# Shaping a nanobody against ribosomal protein bS6

The target is small ribosomal subunit protein bS6 from an Opitutae bacterium: MSKRNYKATMVLDPRGNEGGSDEFISQMSDVIRSVDGEVKKVENLGPQDFARKSSSNLSNGVYFQFDIEADPMLPSRLLEKLSLEKKLDRIVVERL

The starting nanobody is: EVQLVESGGGLVQAGGSLRLSCVASGIISSDRVMAWYRQPPGNERDWVATIYSKQILYADSVKGRFTVSRDNAKNTLYLQMNSLEPEDTATYYCWDHKNKIWGQGTLVTVSS

Here is the predicted structure of the unmutated complex.
């Protein structure tokens, strides 16, 4: 499968983040690489509070955005991997 | 020994809707990553959406138009497709990430 570009937006629960943004970025970059993703860019978007309602029940958290180059299987590999780590409230993946 | 069977594809006019089903013939659990992919004519298979437990990820091109759901009692994964566009024309495949199994696909054709 040819490579594609993705944007993964990750929301970190601030209650468990003692190492700060740099440690989180390093850990998540390693996770992405472990599932055959190449991290091209990382942005710390900071704390966000989405007033969007509904059953999604968006929580406050620190938002990070990763630009990733990988094959089309990346979102499935990443979601499985991150669910096992139990450190994320939410993940959103977009194909660029 | 899990097998996946997609159904619900067909011909539809732009702006229309279709609901795809993916029935698993073996036992799958709610903690399993399942996904929808599509292969447009003459192109490679590409990602549409992934579901695990309560989390669902969508490709940007389908977000807001497509909805994934899962009925674990029926071992069935659904893809509700609304506001269909000609660019959505493809063979749609169900994917079981744990068992590394594809279904045989169901063809969706969206005419202008």
């Amino acid at each position: 499968m040819s490579k594609r570009n993705y944007k993964a937006t990750m929301v970190l629960d601030p209650r468990g983040n003692e190492g700060g943004s740099d440690e989180f970025i390093s850990q998540m970059s390693d996770v992405i690489r472990s599932v055959d993703g190449e991290v091209k860019k990382v942005e710390n978007l900071g704390p966000q509070d989405f007033a969007r309602k509904s059953s999604s029940n968006l929580s406050n958290g620190v938002y990070f955005q990763f630009d990733i180059e990988a094959d089309p299987m990346l979102p499935s590999r990443l979601l499985e991997k991150l669910s096992l780590e139990k450190k994320l409230d939410r993940i959103v993946v977009e194909r660029l | 020994e899990v097998q996946l069977v997609e159904s619900g594809g067909g011909l539809v006019q732009a702006g229309g809707s279709l609901r795809l089903s993916c029935v698993a013939s073996g036992i799958i659990s709610s903690d399993r990553v399942m996904a929808w992919y599509r292969q447009p004519p003459g192109n490679e298979r590409d990602w549409v959406a992934t579901i695990y437990s309560k989390q669902i990820l969508y490709a940007d091109s389908v977000k807001g138009r497509f909805t994934v759901s899962r009925d674990n009692a029926k071992n069935t994964l659904y893809l509700q497709m609304n506001s269909l566009e000609p660019e959505d024309t493809a063979t749609y495949y169900c994917w079981d990430h744990k068992n590394k199994i594809w279904g045989q696909g169901t063809l969706v054709t969206v005419s202008s």

The site spans a target helix around S76, L79 and E80, a strand from D89 to R95, and the N-terminus. Binder Y37 and T50 hydrogen-bond to target S76, W47 rests on P75 and V93, and D46 forms salt bridges with R4 and R95. Numbering is sequential along each chain, not by an antibody scheme.

All structures and binding changes here are computed, not measured. Each variant is built on and compared with the incumbent, the best design so far.

## 1. V33T, A35I and Y58E

Binder V33 packs against target S76 and E80, A35 grazes S76, and Y58 brushes V93 and E94. What follows from V33T, A35I and Y58E?

Result: The variant comes out far behind in the prediction, with no reliable pose. Crowding near target S76 or repulsion from E94 could contribute.

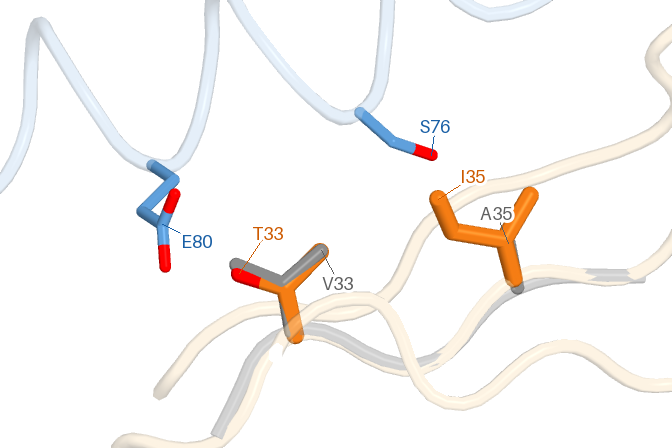
V33T and A35I laid onto the earlier pose by target S76 and E80, with old side chains gray, new ones orange and target residues blue. Dashes in these pictures mark polar contacts in a single prediction; the description keeps to bonds found in a majority of the models.

## 2. Y52A and Y58R

Binder Y52 lies against target L79 and S83, while Y58 skims V93 and E94. How do Y52A and Y58R fare?

Result: The modelled interaction gets stronger, and both substitutions carry forward. A52 only brushes target L79, and R58 grazes I91 and V92. Binder A59 gains packing on target V93, and E44 a salt bridge with R4. Shedding aromatic bulk may let CDR2 settle differently.

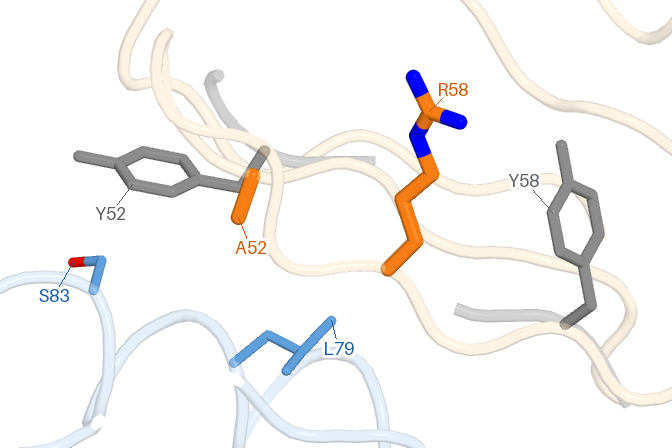
Y52A and Y58R, with target L79 and S83.

## 3. S53G, K54G and R58Y

Binder S53 and K54 have no steady contacts, and R58 grazes target I91 and V92. What do S53G, K54G and R58Y do?

Result: Predicted binding falls sharply, and the pose becomes uncertain. Adjacent glycines may loosen CDR2, but losing arginine could also matter.

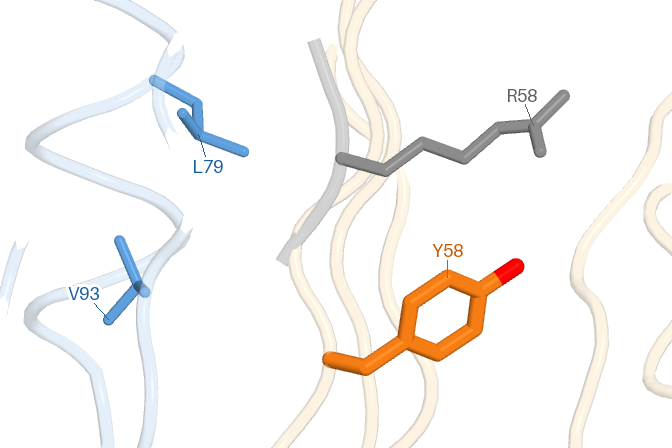
R58Y laid onto the earlier pose, with target L79 and V93.

## 4. L57R and R58K

Binder L57 packs on target I91, which R58 touches lightly along with V92. Where do L57R and R58K lead?

Result: The modelled interaction gets much weaker. R57 still meets target I91, K58 brushes V93, and binder E44 loses its salt bridge. A charge may suit this hydrophobic spot poorly.

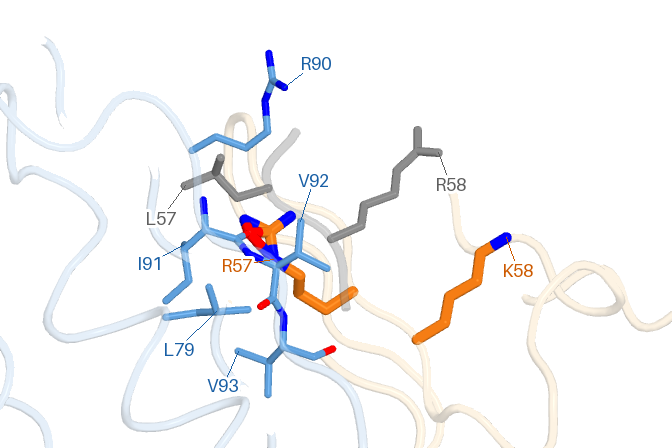
L57R and R58K near target L79 and R90 to V93, with the old binder laid onto the new pose.

## 5. H97G

Binder H97, in CDR3, contacts target S76, R77 and E80 and hydrogen-bonds to E80. What happens when H97G removes the side chain?

Result: The prediction is about level, and the incumbent stays. G97 hardly reaches target E80, but binder Q55 gains contacts with target L79 and R90. Such gains may offset the loss.

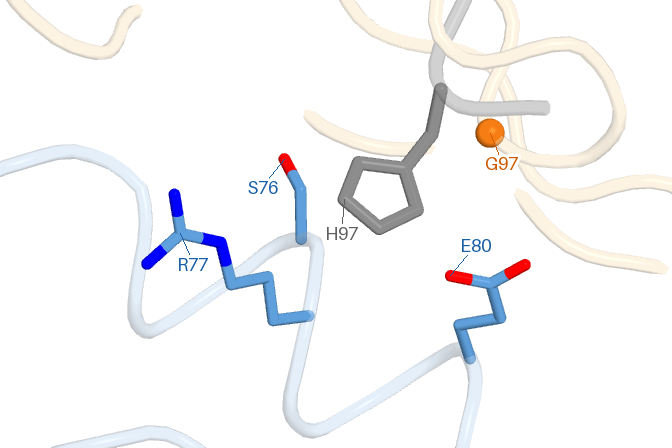
H97G, with target S76, R77 and E80.

## 6. T50K, A52H and L57I

Binder T50 hydrogen-bonds to target S76 and packs on L79, A52 skims L79, and L57 meets I91. What comes of T50K, A52H and L57I?

Result: This variant lands far behind in the prediction, without a dependable pose. A long, charged lysine may not fit threonine's place against the helix, though it is not tested alone.

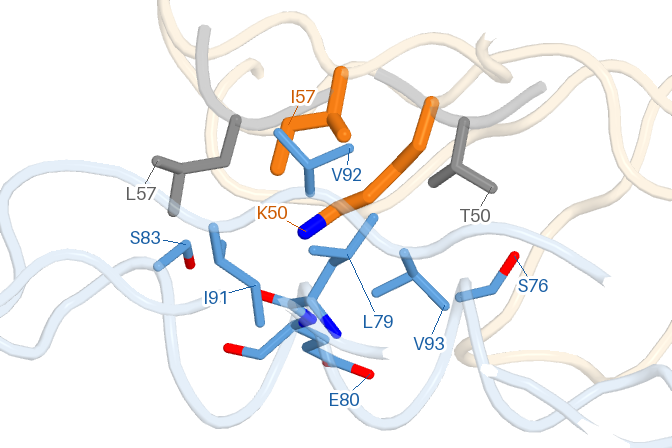
T50K and L57I, with target S76, L79 and I91 among the residues drawn.

## 7. V33I and H97Y

Binder V33 and H97 both touch target S76 and E80, and H97 also reaches R77. How does enlarging both, with V33I and H97Y, play out?

Result: Modelled binding is much weaker, and no convincing arrangement emerges. Together, the larger side chains may crowd the helix.

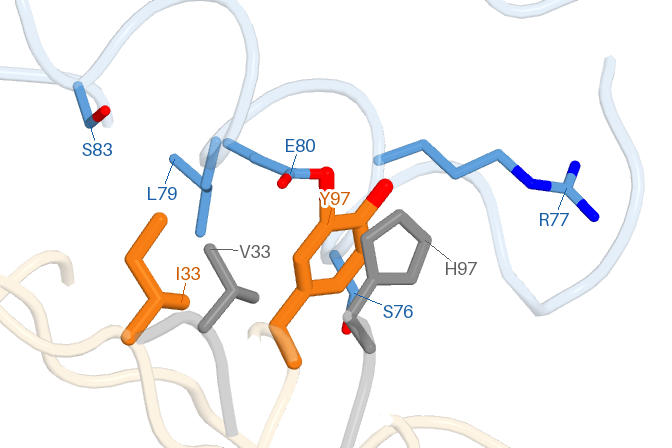
V33I and H97Y, with target S76, R77, L79, E80 and S83.

## 8. A35I and L57F

Binder A35 grazes target S76, and L57 rests on I91. What does the added bulk of A35I and L57F bring?

Result: The variant trails far behind in the prediction and cannot be placed reliably. Both variants containing A35I behave this way, hinting at little room there.

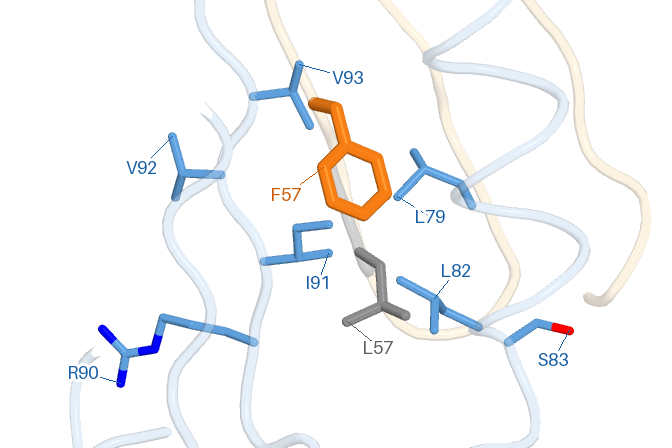
L57F laid onto the earlier pose, near target L79, S83 and I91.

## 9. R58Y and H97F

Binder R58 brushes target I91 and V92, while H97 packs on the helix and hydrogen-bonds to E80. What about R58Y with H97F?

Result: The modelled interaction weakens greatly, and the pose shifts. F97 keeps the packing without the hydrogen bond, Y58 grazes target V93, and binder D60 nears the like-charged target E94. Since H97G costs little, the tyrosine is a plausible cause.

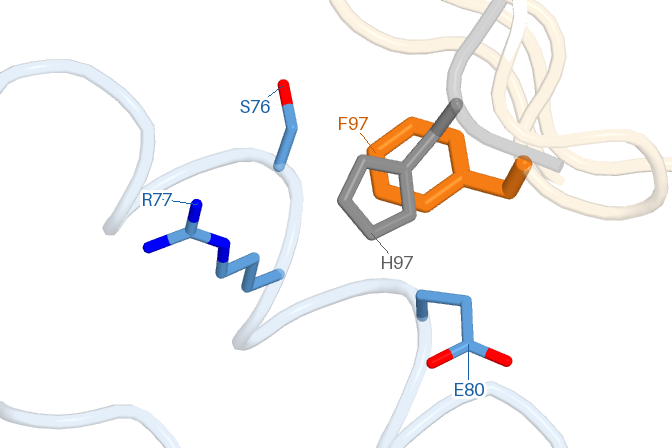
H97F, with target S76, R77 and E80.

## 10. I56S

Binder I56 has no steady target contact. What does the smaller, polar serine of I56S change?

Result: The variant comes out ahead in the prediction and becomes the incumbent. S56 hydrogen-bonds to the backbone of target D89, packs on R90, and pairs backbone to backbone with I91. Serine seems to let CDR2 lie along the strand's edge, satisfying its polar backbone groups.

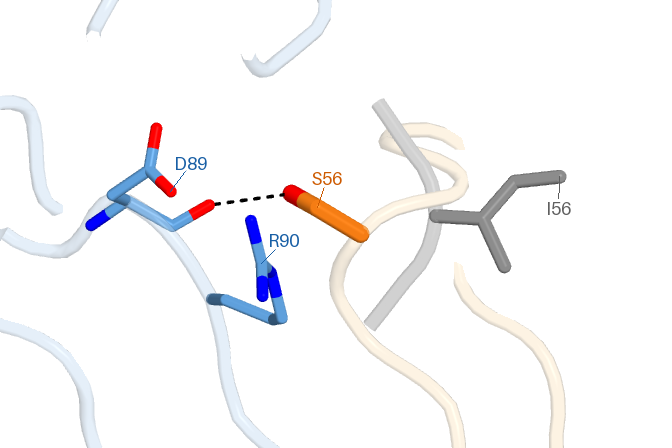
I56S by target D89 and R90, with the old binder laid onto the new pose.

## 11. V33L and T50L

Binder V33 sits against target S76 and E80, while T50 hydrogen-bonds to S76 and touches L79. How do V33L and T50L compare?

Result: Predicted binding drops steeply, leaving no trustworthy pose. Leucine cannot supply threonine's hydroxyl, and both replacements may be too large.

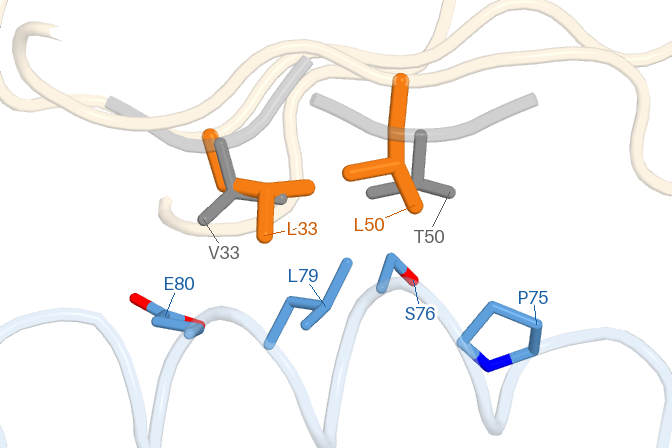
V33L and T50L, with target P75, S76, L79 and E80.

## 12. R58Y

Binder R58 now makes backbone hydrogen bonds with target I91 and V93. What does R58Y do alone?

Result: The modelled interaction gets far weaker. Y58 loses both bonds and merely brushes target V93. Although the bonds belong to the backbone, the side chain apparently influences whether the strands line up.

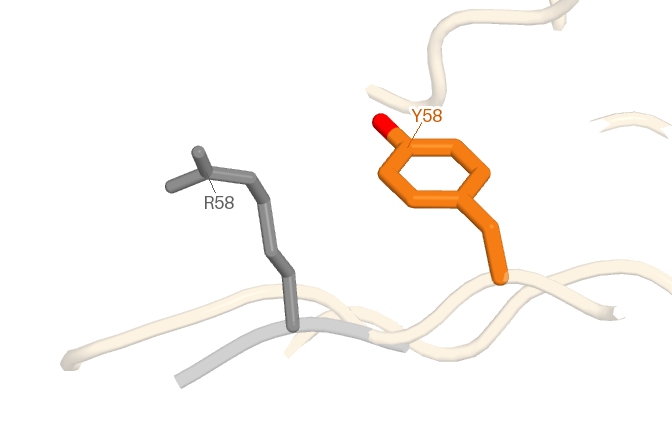
R58Y, with the old binder laid onto the new pose and no target residue close enough to draw.

## 13. I51G, L57I and A59G

Binder I51 has no steady contact, L57 packs on target L79, S83, R90 and I91, and A59 meets V93. What is the effect of I51G, L57I and A59G?

Result: The trio comes out ahead in the prediction and carries forward. I57 keeps target L79, S83 and I91, G59 skims L79 and V93, and G51 remains out of contact. Binder R58 gains packing on target V92, and V33 a backbone hydrogen bond to E80. CDR2 may fit more closely, though no single substitution can take the credit.

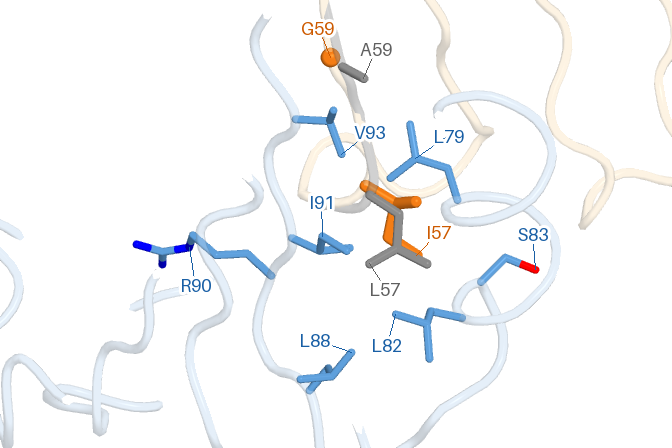
L57I and A59G, with target L79, S83, I91 and V93 among the residues drawn.

## 14. T50L, R58K and G59N

Binder T50 hydrogen-bonds to target S76, R58 pairs with I91 and V93, and G59 grazes L79 and V93. What follows from T50L, R58K and G59N?

Result: The prediction puts this variant far behind. L50 packs on target P75, S76 and L79 without a hydrogen bond, K58 loses the pairing, and N59 brushes R95. Binder S56 also releases target D89, suggesting that CDR2 slips along the strand.

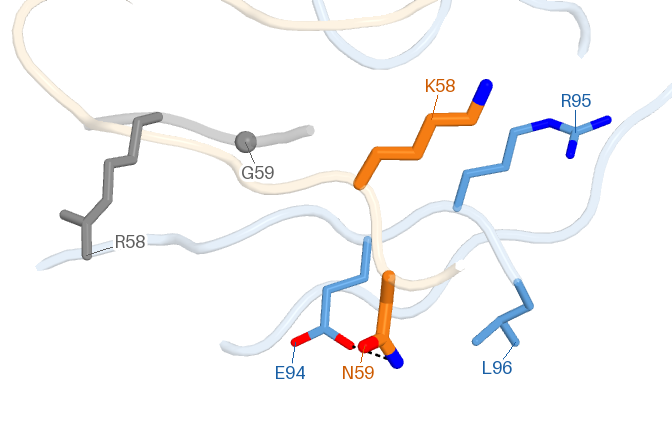
R58K and G59N near target E94, R95 and L96, with the old binder laid onto the new pose.

## 15. G59L and H97Q

Binder G59 lightly touches target L79 and V93, and H97 packs on S76, R77 and E80. How do G59L and H97Q fare?

Result: The modelled interaction gets weaker. Q97 keeps the packing and hydrogen-bonds to target E80, and L59 meets V92, but binder S56 loses its pairing with target I91. Bulk at 59 may disturb the strand alignment.

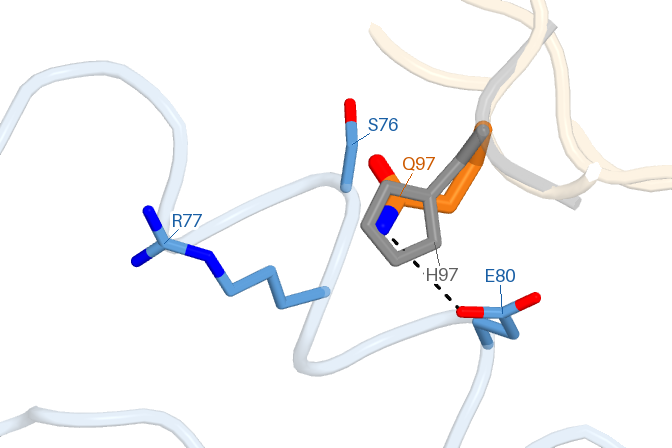
H97Q, with target S76, R77 and E80.

## 16. V33I, I57Y and R58K

Binder V33 contacts target L79 and E80, I57 packs on L79, S83 and I91, and R58 pairs with the strand. Where do V33I, I57Y and R58K lead?

Result: The variant comes out behind in the prediction. Y57 hydrogen-bonds to the backbones of target L82 and L88, K58 keeps the pairing, and I33 adds S76. The new contacts do not explain the decline, though binder T50 losing its bond to target S76 may.

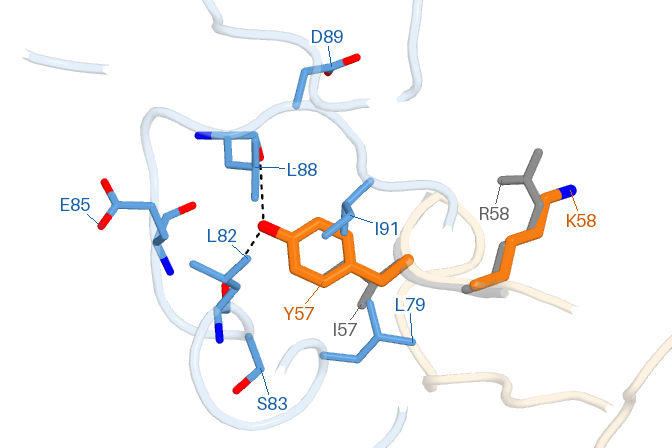
I57Y and R58K, with target L79, L82, L88 and I91 among the residues drawn.

## 17. T50V and K54Y

Binder T50 hydrogen-bonds to target S76 and packs on L79, while K54 skims L88 and D89. What do T50V and K54Y do?

Result: Modelled binding weakens sharply. V50 packs on target P75 and L79, Y54 grazes the helix, and binder S56 loses its bond to target D89. Valine has threonine's shape without its hydroxyl, suggesting that this group matters, although K54Y may contribute.

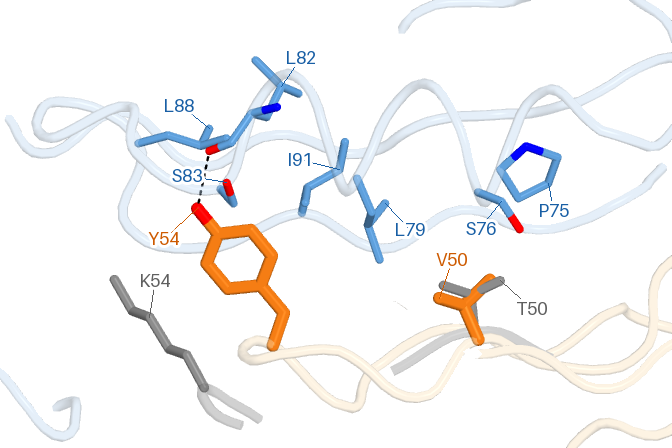
T50V and K54Y, with target S76, L79 and S83 among the residues drawn.

## 18. I57R

Binder I57 lies against target L79, S83 and I91. What does I57R do alone?

Result: It falls behind in the prediction. R57 holds no steady contact, and binder S56 loses its bond to target D89. The largely hydrophobic patch probably disfavors a charge.

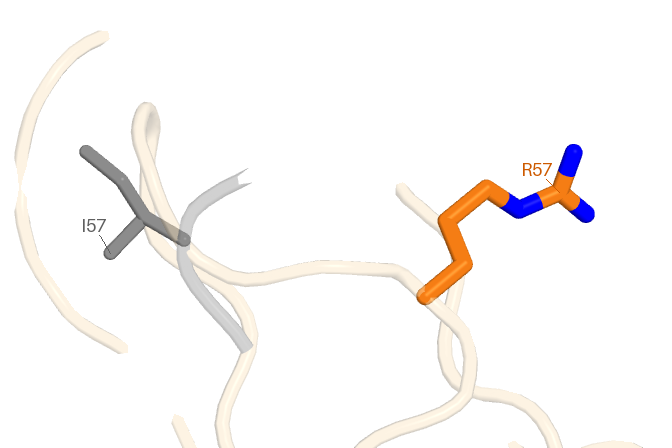
I57R, with the old binder laid onto the new pose and no target residue near enough to draw.

## What this target wants

The best design is variant 13, carrying I51G, Y52A, I56S, L57I, Y58R and A59G. It comes out far ahead of the start in the prediction, with a confidently modelled interface.

Its sequence is: EVQLVESGGGLVQAGGSLRLSCVASGIISSDRVMAWYRQPPGNERDWVATGASKQSIRGDSVKGRFTVSRDNAKNTLYLQMNSLEPEDTATYYCWDHKNKIWGQGTLVTVSS

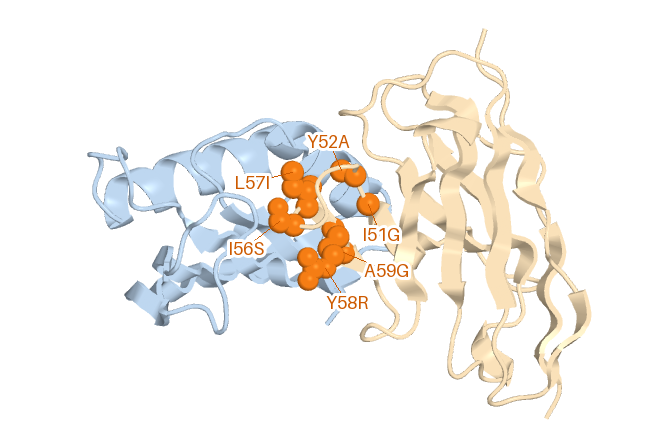
The final complex, with the target pale blue, the binder pale orange and side chains that differ from the start as orange spheres.

The predictions favor a CDR2 that pairs with the edge of the target strand. That means a small, polar serine at binder 56, an aliphatic side chain at 57 against target L79 and I91, and arginine at 58. Small residues at 51, 52 and 59 accompany the gains, though none is tested alone.

Against the helix, the favored designs keep binder V33 and the hydrogen bonds from T50 and Y37 to target S76, while H97 appears less critical. The unvaried binder W47 covers target P75 and V93, W95 and W102 cover M73, and the acidic E44 and D46 meet target R4, with D46 also reaching R95.

The clearest things to avoid in the predictions are tyrosine at binder 58 and arginine at 57. Combined substitutions also argue, less firmly, against losing the hydroxyl at 50 or adding bulk at 33, 35 and 59.